Engineer: The target is endoribonuclease YbeY from an Omnitrophica bacterium.

Target sequence: MKIEITNRQKIKRVNLKQLRRYLTKTARLLSISGKKISLLLCDNKLITDLNQRYFKKARPTDVIAFNLSDCFDPDYLGEVVVSVEEAVKVSGQLDLPWQEELLLYCVHGVLHLLGYDDRSKIKRAAMEKKQLQIMRVIK

Starting minibinder: DELKRFLERYQRRKKRALKLYDETLKEYEEARKNGDFKGAKKFEKKMAKLLKIYFILALLAYIVIKDEEEEQ

Computed backbone of the complex, before any changes:
């Protein structure tokens, strides 16, 4: 999978090579190795601004995903925007490595580009189960 | 350098969305002329989706440019 990473944050020094490796394994598991995604790593300021301008919600969030593949470009799945700052915050509250939380956000975003959703409790549980399956295999 | 590549990618994708919109508009007009109202409605929905894609790409480009300018 071709992963176009734009890093717009200074919260943590992210190992981009390792992140690409994990997401390439994710793509193999999901049978999308021939696809392309864009990944934007940001802070809470940027993702809050995006969340407000697009969704009218003036608050930080962990992941925003835009599916762009349907009628536009079948090889380009879309954009995943991830807050490294939110990953650090949540992982600190859970006493977990921030790198794992960040990877989980990226995997979550990829599943959204594939049409998984979490709008209902049943769909959320199924998506979370799929995320954990992927996380166990790619690490 | 990374900002230049980012801008080139997003400009190219925005131009593609507009090109597809223009092509779909022609298909929409042809369907209407031929009385194919099911086809016309399908093309109208596709045009709306392409405008949404263009807006998302423009917004993402704007947000990144704004962030870069604030760091300078």
């Amino acid at each position: 999978m071709k992963i176009e990473i734009t890093n717009r944050q200074k919260i943590k020094r992210v190992n981009l090579k390792q992140l690409r490796r994990y997401l390439t394994k994710t793509a193999r598991l999901l049978s999308i190795s021939g696809k392309k995604i864009s990944l934007l790593l940001c802070d809470n300021k940027l993702i809050t601004d995006l969340n407000q301008r697009y969704f009218k919600k003036a608050r930080p969030t962990d992941v925003i995903a835009f599916n762009l593949s349907d009628c536009f470009d079948p090889d380009y799945l879309g954009e995943v925007v991830v807050s490294v700052e939110e990953a650090v915050k949540v992982s600190g509250q859970l006493d977990l490595p921030w790198q794992e939380e960040l990877l989980l956000y990226c995997v979550h975003g990829v599943l959204h580009l594939l049409g998984y959703d979490d709008r209902s409790k049943i769909k959320r549980a199924a998506m979370e189960k799929k995320q954990l399956q992927i996380m166990r295999v790619i690490k | 350098d990374e900002l230049k590549r980012f801008l080139e990618r997003y400009q190219r994708r925005k131009k593609r969305a507009l090109k597809l919109y223009d092509e779909t508009l022609k298909e929409y007009e042809e369907a209407r002329k031929n009385g194919d109202f099911k086809g016309a409605k399908k093309f109208e929905k596709k045009m709306a989706k392409l405008l949404k894609i263009y807006f998302i790409l423009a917004l993402l480009a704007y947000i990144v440019i704004k962030d870069e300018e604030e760091e300078q």

Analyst: Every structure here, and every rise, fall or lack of change in affinity, is computed rather than measured.

Engineer: The first round is Arg13Phe/Leu20Ile/Ile63Lys/Val64Glu. Binder Arg13 pairs with target Glu4, Leu20 touches target Phe72, Ile63 lies against target Leu46, Asp49 and Leu50, and Val64 meets target Arg8 and Leu40. What happens?

Analyst: Predicted affinity is far lower, and the binder has no reliable placement. Putting charges against those leucines may be costly, but no single edit can be blamed.

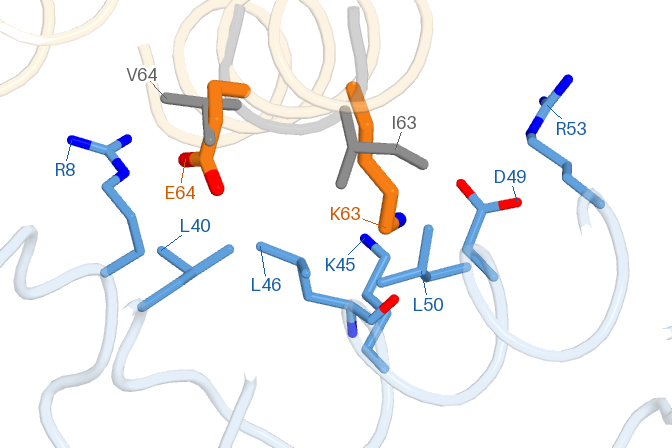
Ile63Lys/Val64Glu overlaid on the earlier pose near target Leu40, Leu46 and Leu50, with old side chains gray, new ones orange and target residues blue. Only one of the repeated predictions is pictured each time, with dashes for its possible hydrogen bonds; the discussion ignores those that don't recur across predictions.

Engineer: What about Arg9Val/Leu50Ile/Leu60Trp? Binder Arg9 pairs with target Glu4, binder Leu50 grazes target Cys71, and Leu60 rests on target Leu50, Phe66 and Glu79.

Analyst: This gives much lower predicted affinity and no dependable pose. Tryptophan may be too bulky there, though the other edits could contribute.

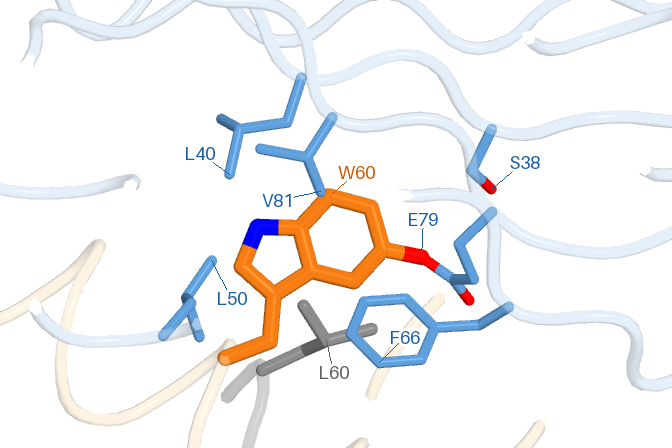
Leu60Trp beside target Leu50, Phe66 and Glu79.

Engineer: Leu20Ala/Leu60Lys/Glu71Asp changes that same Leu60, the leucine on target Phe72 and a glutamate paired with target Arg8.

Analyst: Predicted affinity is far lower, with no convincing complex. Burying lysine among nonpolar side chains is a plausible cause.

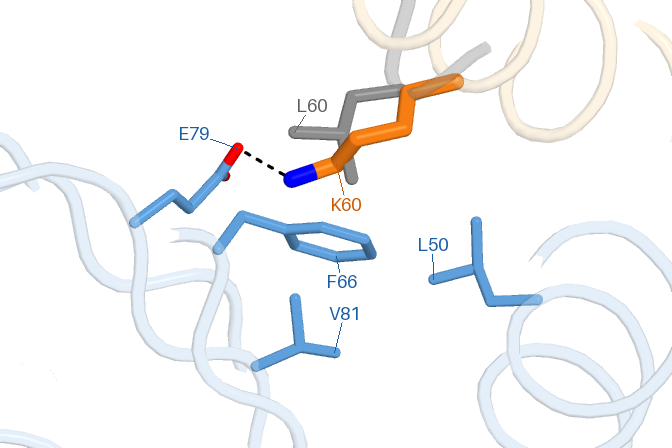
Leu60Lys among target Leu50, Phe66, Glu79 and Val81.

Engineer: And Phe55Leu/Lys66Arg/Glu71Asp? The old residues contact target Tyr54, Asp49 and Arg8, respectively.

Analyst: Predicted affinity is lower. Both salt bridges survive, but Leu55 makes no lasting contact, so lost aromatic packing may be responsible.

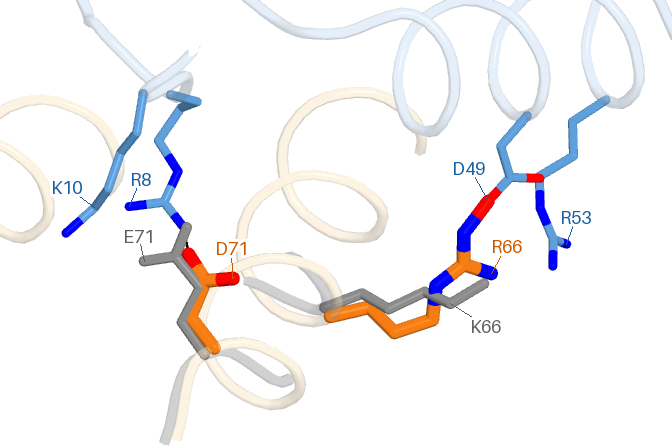
Lys66Arg/Glu71Asp with target Arg8, Asp49 and Arg53.

Engineer: Next is Arg13Tyr/Leu59Ile/Ile63Leu/Val64Ile. Leu59 sits on target Leu50, Arg53 and Tyr54, while the others reach target Glu4, Leu46 and Arg8, respectively.

Analyst: The result is far lower predicted affinity. Ile59 keeps its partners, but those other three contacts vanish, and Tyr13 touches only target Tyr76. Both charge and shape may matter.

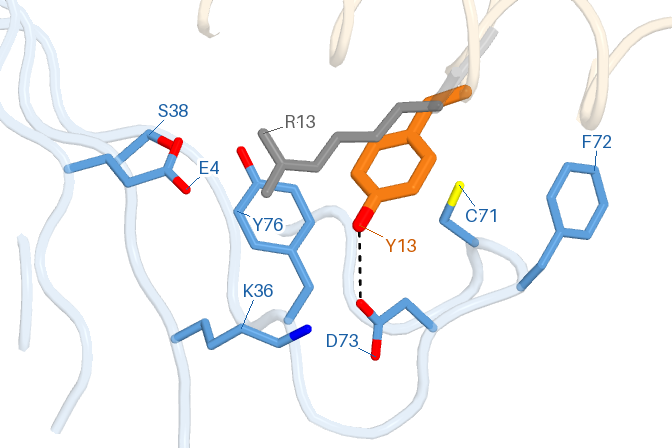
Arg13Tyr near target Glu4, Phe72 and Tyr76.

Engineer: How does Gln11Arg/Leu20Asn/Glu68Tyr fare? Gln11 has no stable partner, Leu20 touches target Phe72, and Glu68 pairs with target Arg8.

Analyst: Predicted affinity is higher, making this the template, the design that new edits build on. Asn20 still touches target Phe72, Tyr68 lies against target Arg8, and binder Arg16 switches from target Phe72 to Asp73. An aromatic ring can suit arginine's flat, charged group, but that edit's share is unknown.

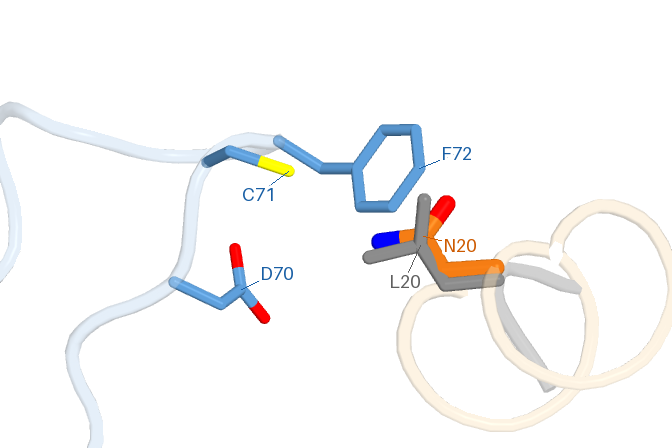
Leu20Asn beside target Phe72.

Engineer: Arg16Asn changes the residue now paired with target Asp73.

Analyst: Predicted affinity is about level, so the template stays. Asn16 has no persistent contact, suggesting that this salt bridge is dispensable.

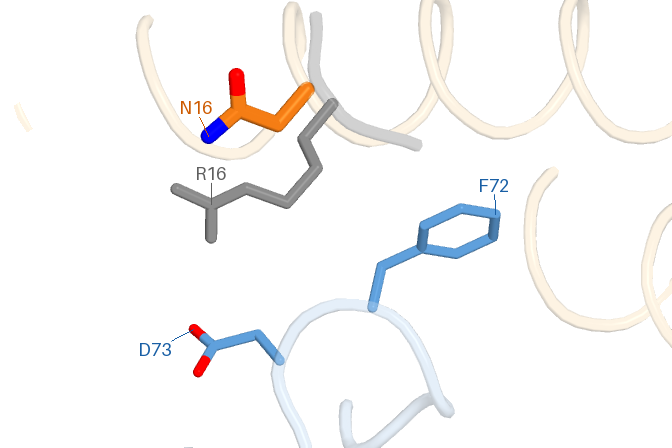
Arg16Asn near target Phe72 and Asp73.

Engineer: What about Ile63Val, where isoleucine meets target Leu46, Asp49 and Leu50?

Analyst: There is little change in predicted affinity, and the edit is set aside. Valine reaches all three, so the extra carbon seems unnecessary.

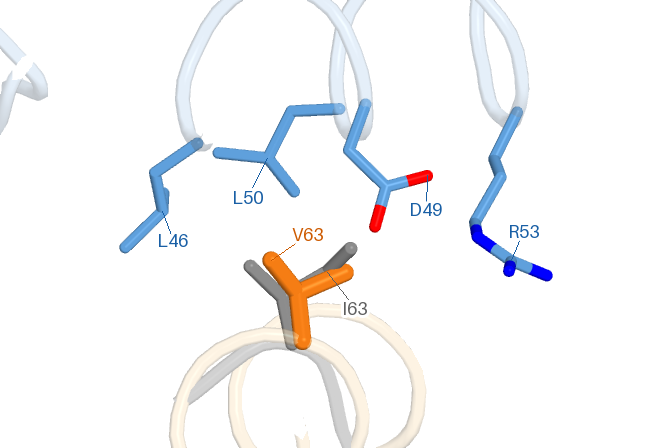
Ile63Val against target Leu46, Asp49 and Leu50.

Engineer: Leu18Gly/Lys46Gln/Ile53Val/Ile63Val includes that edit. Leu18 has no regular target contact, Lys46 touches target Cys71 and Phe72, and Ile53 touches target Leu68 and Asp70.

Analyst: With higher predicted affinity, this becomes the template. Gln46 keeps target Cys71, Val53 keeps target Leu68, and Val63 keeps its partners. Binder Glu2 gains a hydrogen bond to the backbone of target Asn7, and binder Lys49 one to target Asn67. The smaller side chains may together let the helices settle differently.

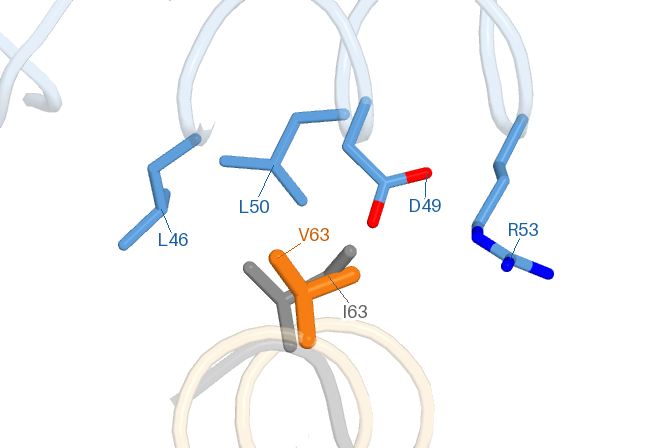
Ile63Val with target Leu46, Asp49, Leu50 and Arg53.

Engineer: Lys52Glu reverses a charge that only grazes target Tyr54. Does it matter?

Analyst: Predicted affinity hardly moves, and the template stands. Glu52 just brushes target Tyr54 and Asn67, so it is probably too peripheral to count.

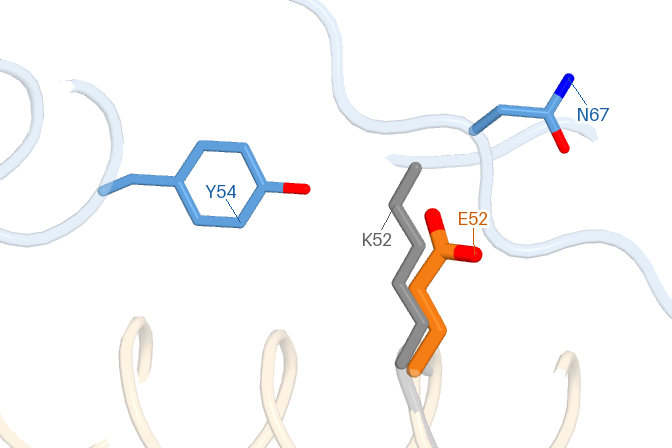
Lys52Glu near target Tyr54 and Asn67.

Engineer: Then comes Phe6Asp/Leu59Glu/Leu60Tyr. Phe6 touches target Thr6, and the leucines cover target Leu50, Tyr54 and Phe66 between them.

Analyst: Predicted affinity is much lower. Asp6 stays on target Thr6. Glu59 pairs with target Arg53 but leaves target Leu50, while Tyr60 hydrogen-bonds to target Glu79 but leaves Phe66. New polar contacts apparently cannot replace nonpolar packing here.

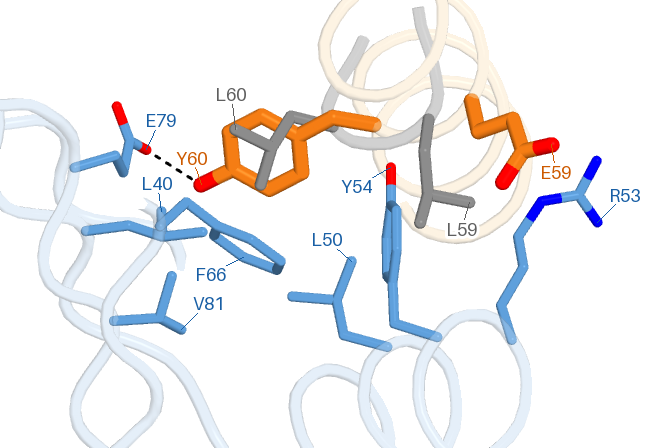
Leu59Glu/Leu60Tyr among target Leu50, Arg53, Phe66 and Glu79.

Engineer: And Arg13Leu alone? The arginine pairs with target Glu4 and rests on Tyr76, close to the target's positive Lys36.

Analyst: That single edit leaves predicted affinity far lower. Leu13 touches target Phe72 and Tyr76 but cannot form a salt bridge, and binder Lys49 loses its hydrogen bonds. Packing alone seems insufficient at position 13, consistent with the phenylalanine and tyrosine rounds.

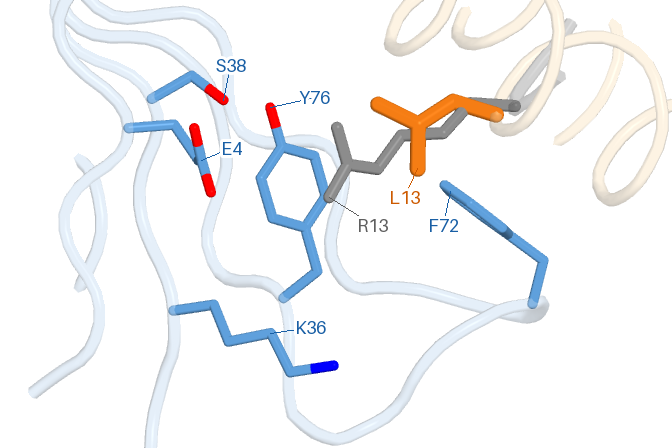
Arg13Leu with target Glu4, Phe72 and Tyr76.

Engineer: Consider Glu2Ser/Tyr10Met/Lys49Tyr/Glu71Met. Glu2 hydrogen-bonds to target Asn7, Tyr10 to target Glu79, and Lys49 to target Asn67 and Ser69. Glu71 pairs with target Arg8 and Lys10.

Analyst: Predicted affinity is roughly unchanged, so none is kept. Ser2 and Met71 scarcely reach the target, Met10 touches Glu79 without a hydrogen bond, and binder Arg13 loses its salt bridge. Tyr49 bonds to the target backbone and lies against Ser69 and Asp70, perhaps compensating.

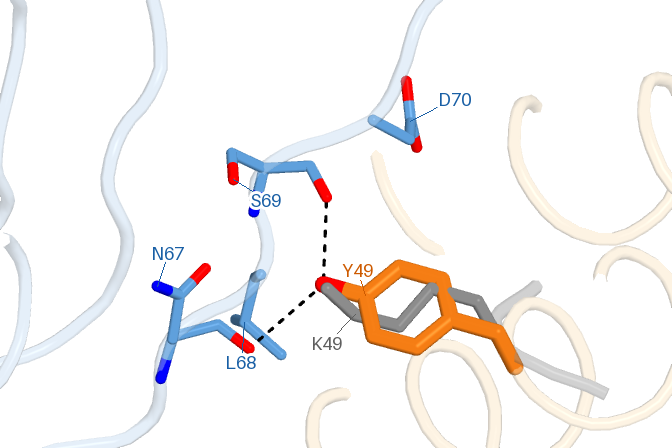
Lys49Tyr along target Asn67, Leu68, Ser69 and Asp70.

Engineer: What of Val63Glu/Lys66Arg/Glu71Met? Val63 touches target Leu46, Asp49 and Leu50, Lys66 pairs with target Asp49, and Glu71 with target Arg8 and Lys10.

Analyst: Predicted affinity comes out lower. Glu63 pairs with target Arg53 but leaves Leu46 and sits near negative Asp49. Arg66 keeps its bridge, while Met71 loses both. Repulsion and lost packing at position 63 are plausible causes.

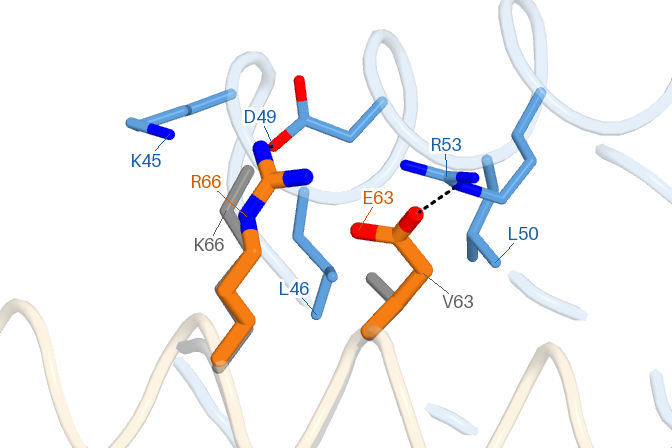
Val63Glu/Lys66Arg near target Leu46, Asp49 and Arg53.

Engineer: Next is Glu23Ile/Lys52Tyr/Ile56Phe/Leu60Ile. Glu23 and Lys52 skim target Phe72 and Tyr54, respectively. Ile56 contacts target Tyr54, Phe66 and Leu68, and Leu60 contacts target Leu50, Phe66 and Glu79.

Analyst: This variant has lower predicted affinity. Tyr52 picks up target Leu68, but Phe56 loses it, Ile60 loses target Leu50, and Ile23 has no partner. The nonpolar patch seems sensitive to side-chain shape.

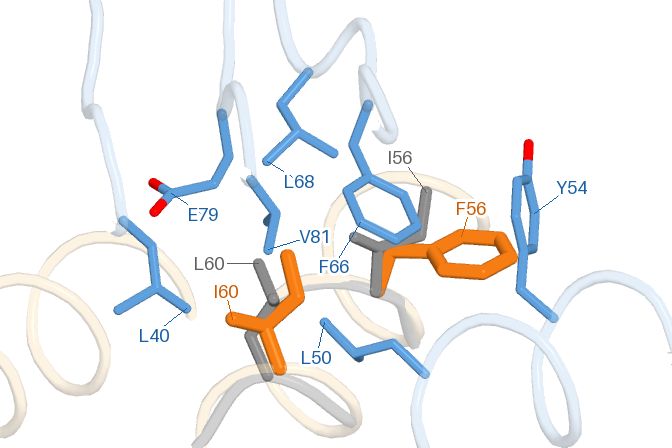
Ile56Phe/Leu60Ile against target Leu50, Tyr54, Phe66 and Leu68.

Engineer: And Glu2Lys/Phe6Arg/Val53Ala/Leu57Val? Glu2 and Phe6 touch target Thr6, while Val53 rests on target Leu68 and Leu57 grazes it.

Analyst: Predicted affinity is lower. Arg6 pairs with target Glu4 as binder Arg13 loses that bridge, Lys2 disengages, and Ala53 and Val57 hardly reach target Leu68. The new bridge may merely replace an old one while packing thins.

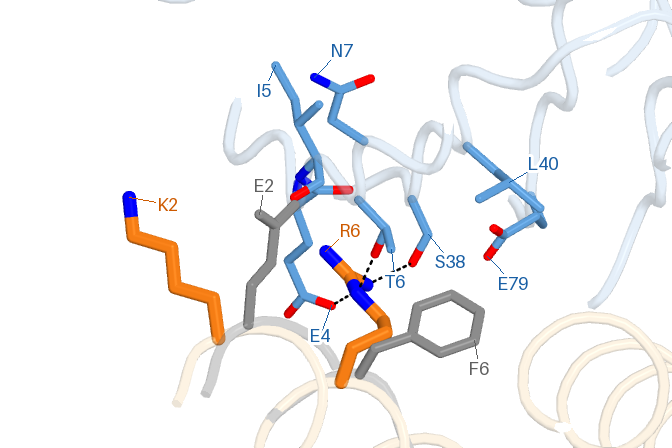
Glu2Lys/Phe6Arg beside target Glu4, Thr6 and Asn7.

Engineer: Tyr10His changes the ring that touches and hydrogen-bonds to target Glu79.

Analyst: Predicted affinity is higher, and His10 joins the template. It keeps the hydrogen bond without the packing, and binder Leu57 now rests on target Leu68. A smaller polar ring may let the binder seat better.

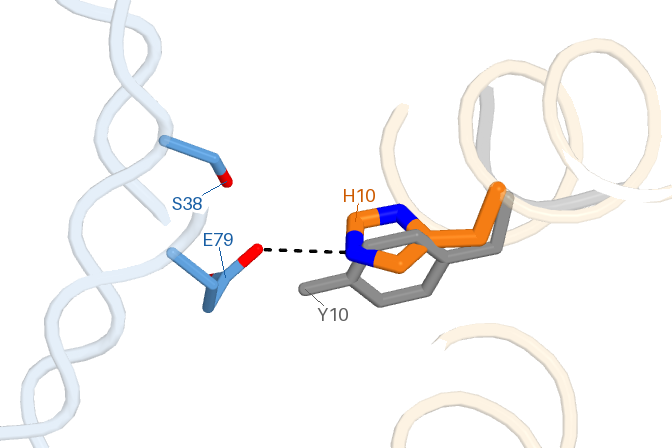
Tyr10His with target Ser38 and Glu79.

Engineer: What does Arg13Lys do, given the arginine's contacts with target Glu4 and Tyr76?

Analyst: It leaves predicted affinity about the same, so arginine stays. Lys13 keeps target Tyr76 and pairs with Asp73 instead. Positive charge here seems to matter more than the particular partner.

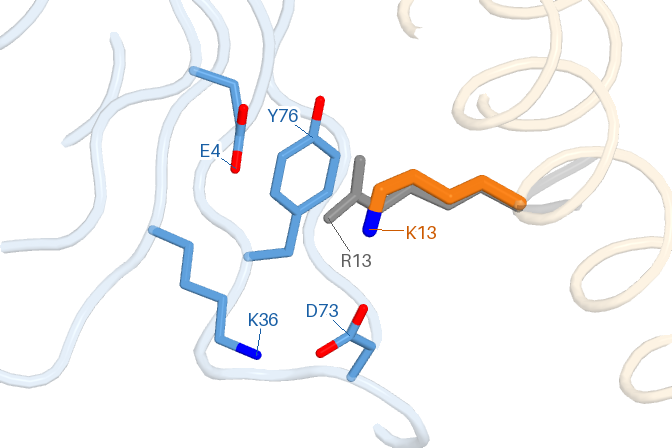
Arg13Lys among target Glu4, Asp73 and Tyr76.

Engineer: And Arg9Asn, at the other arginine paired with target Glu4?

Analyst: Predicted affinity holds about steady, and the template is unchanged. Asn9 hydrogen-bonds to target Glu4, which appears to be enough.

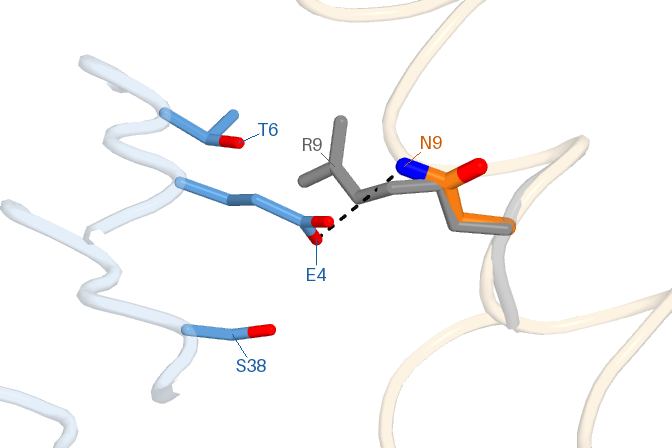
Arg9Asn near target Glu4, Thr6 and Ser38.

Engineer: Which design is best overall?

Analyst: The one carrying Tyr10His/Gln11Arg/Leu18Gly/Leu20Asn/Lys46Gln/Ile53Val/Ile63Val/Glu68Tyr. Its predicted affinity is far higher than the starting design's, and its interface is modelled with confidence.

Final sequence: DELKRFLERHRRRKKRAGKNYDETLKEYEEARKNGDFKGAKKFEKQMAKLLKVYFILALLAYVVIKDYEEEQ

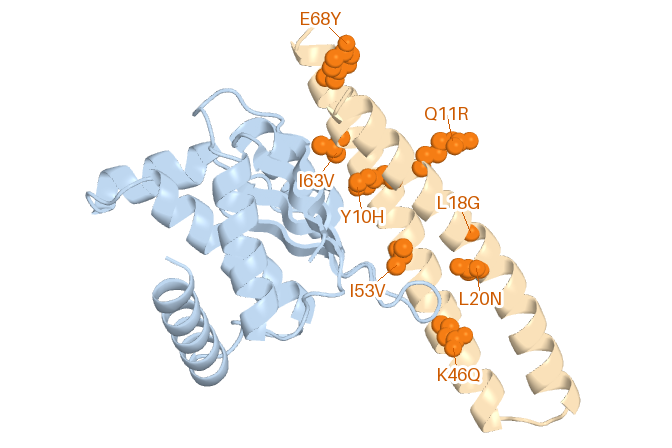
The final complex, with the target pale blue, the binder pale orange and side chains that differ from the start as orange spheres.

Engineer: So what does this target want from a binder?

Analyst: The predictions favor a closely fitted nonpolar face on the binder's second helix. Phe55, Ile56, Leu59 and Leu60 cover target Leu50, Tyr54, Phe66 and Leu68, with valine or isoleucine at position 63 reaching target Leu46. Beside them, binder Lys66 pairs with target Asp49, while Asp67, Tyr68 and Glu71 meet target Arg8.

On the first helix, they favor arginine or lysine at position 13, and histidine over tyrosine at 10, facing target Glu79. Both preferences rest on single edits. Binder positions 9 and 16 tolerate asparagine, and 52 tolerates charge reversal.

The predictions argue against a nonpolar residue at 13. Less certainly, because those edits come in groups, they also argue against charges at 59, 60 or 63 and against reshaping Phe55, Ile56 or Leu60.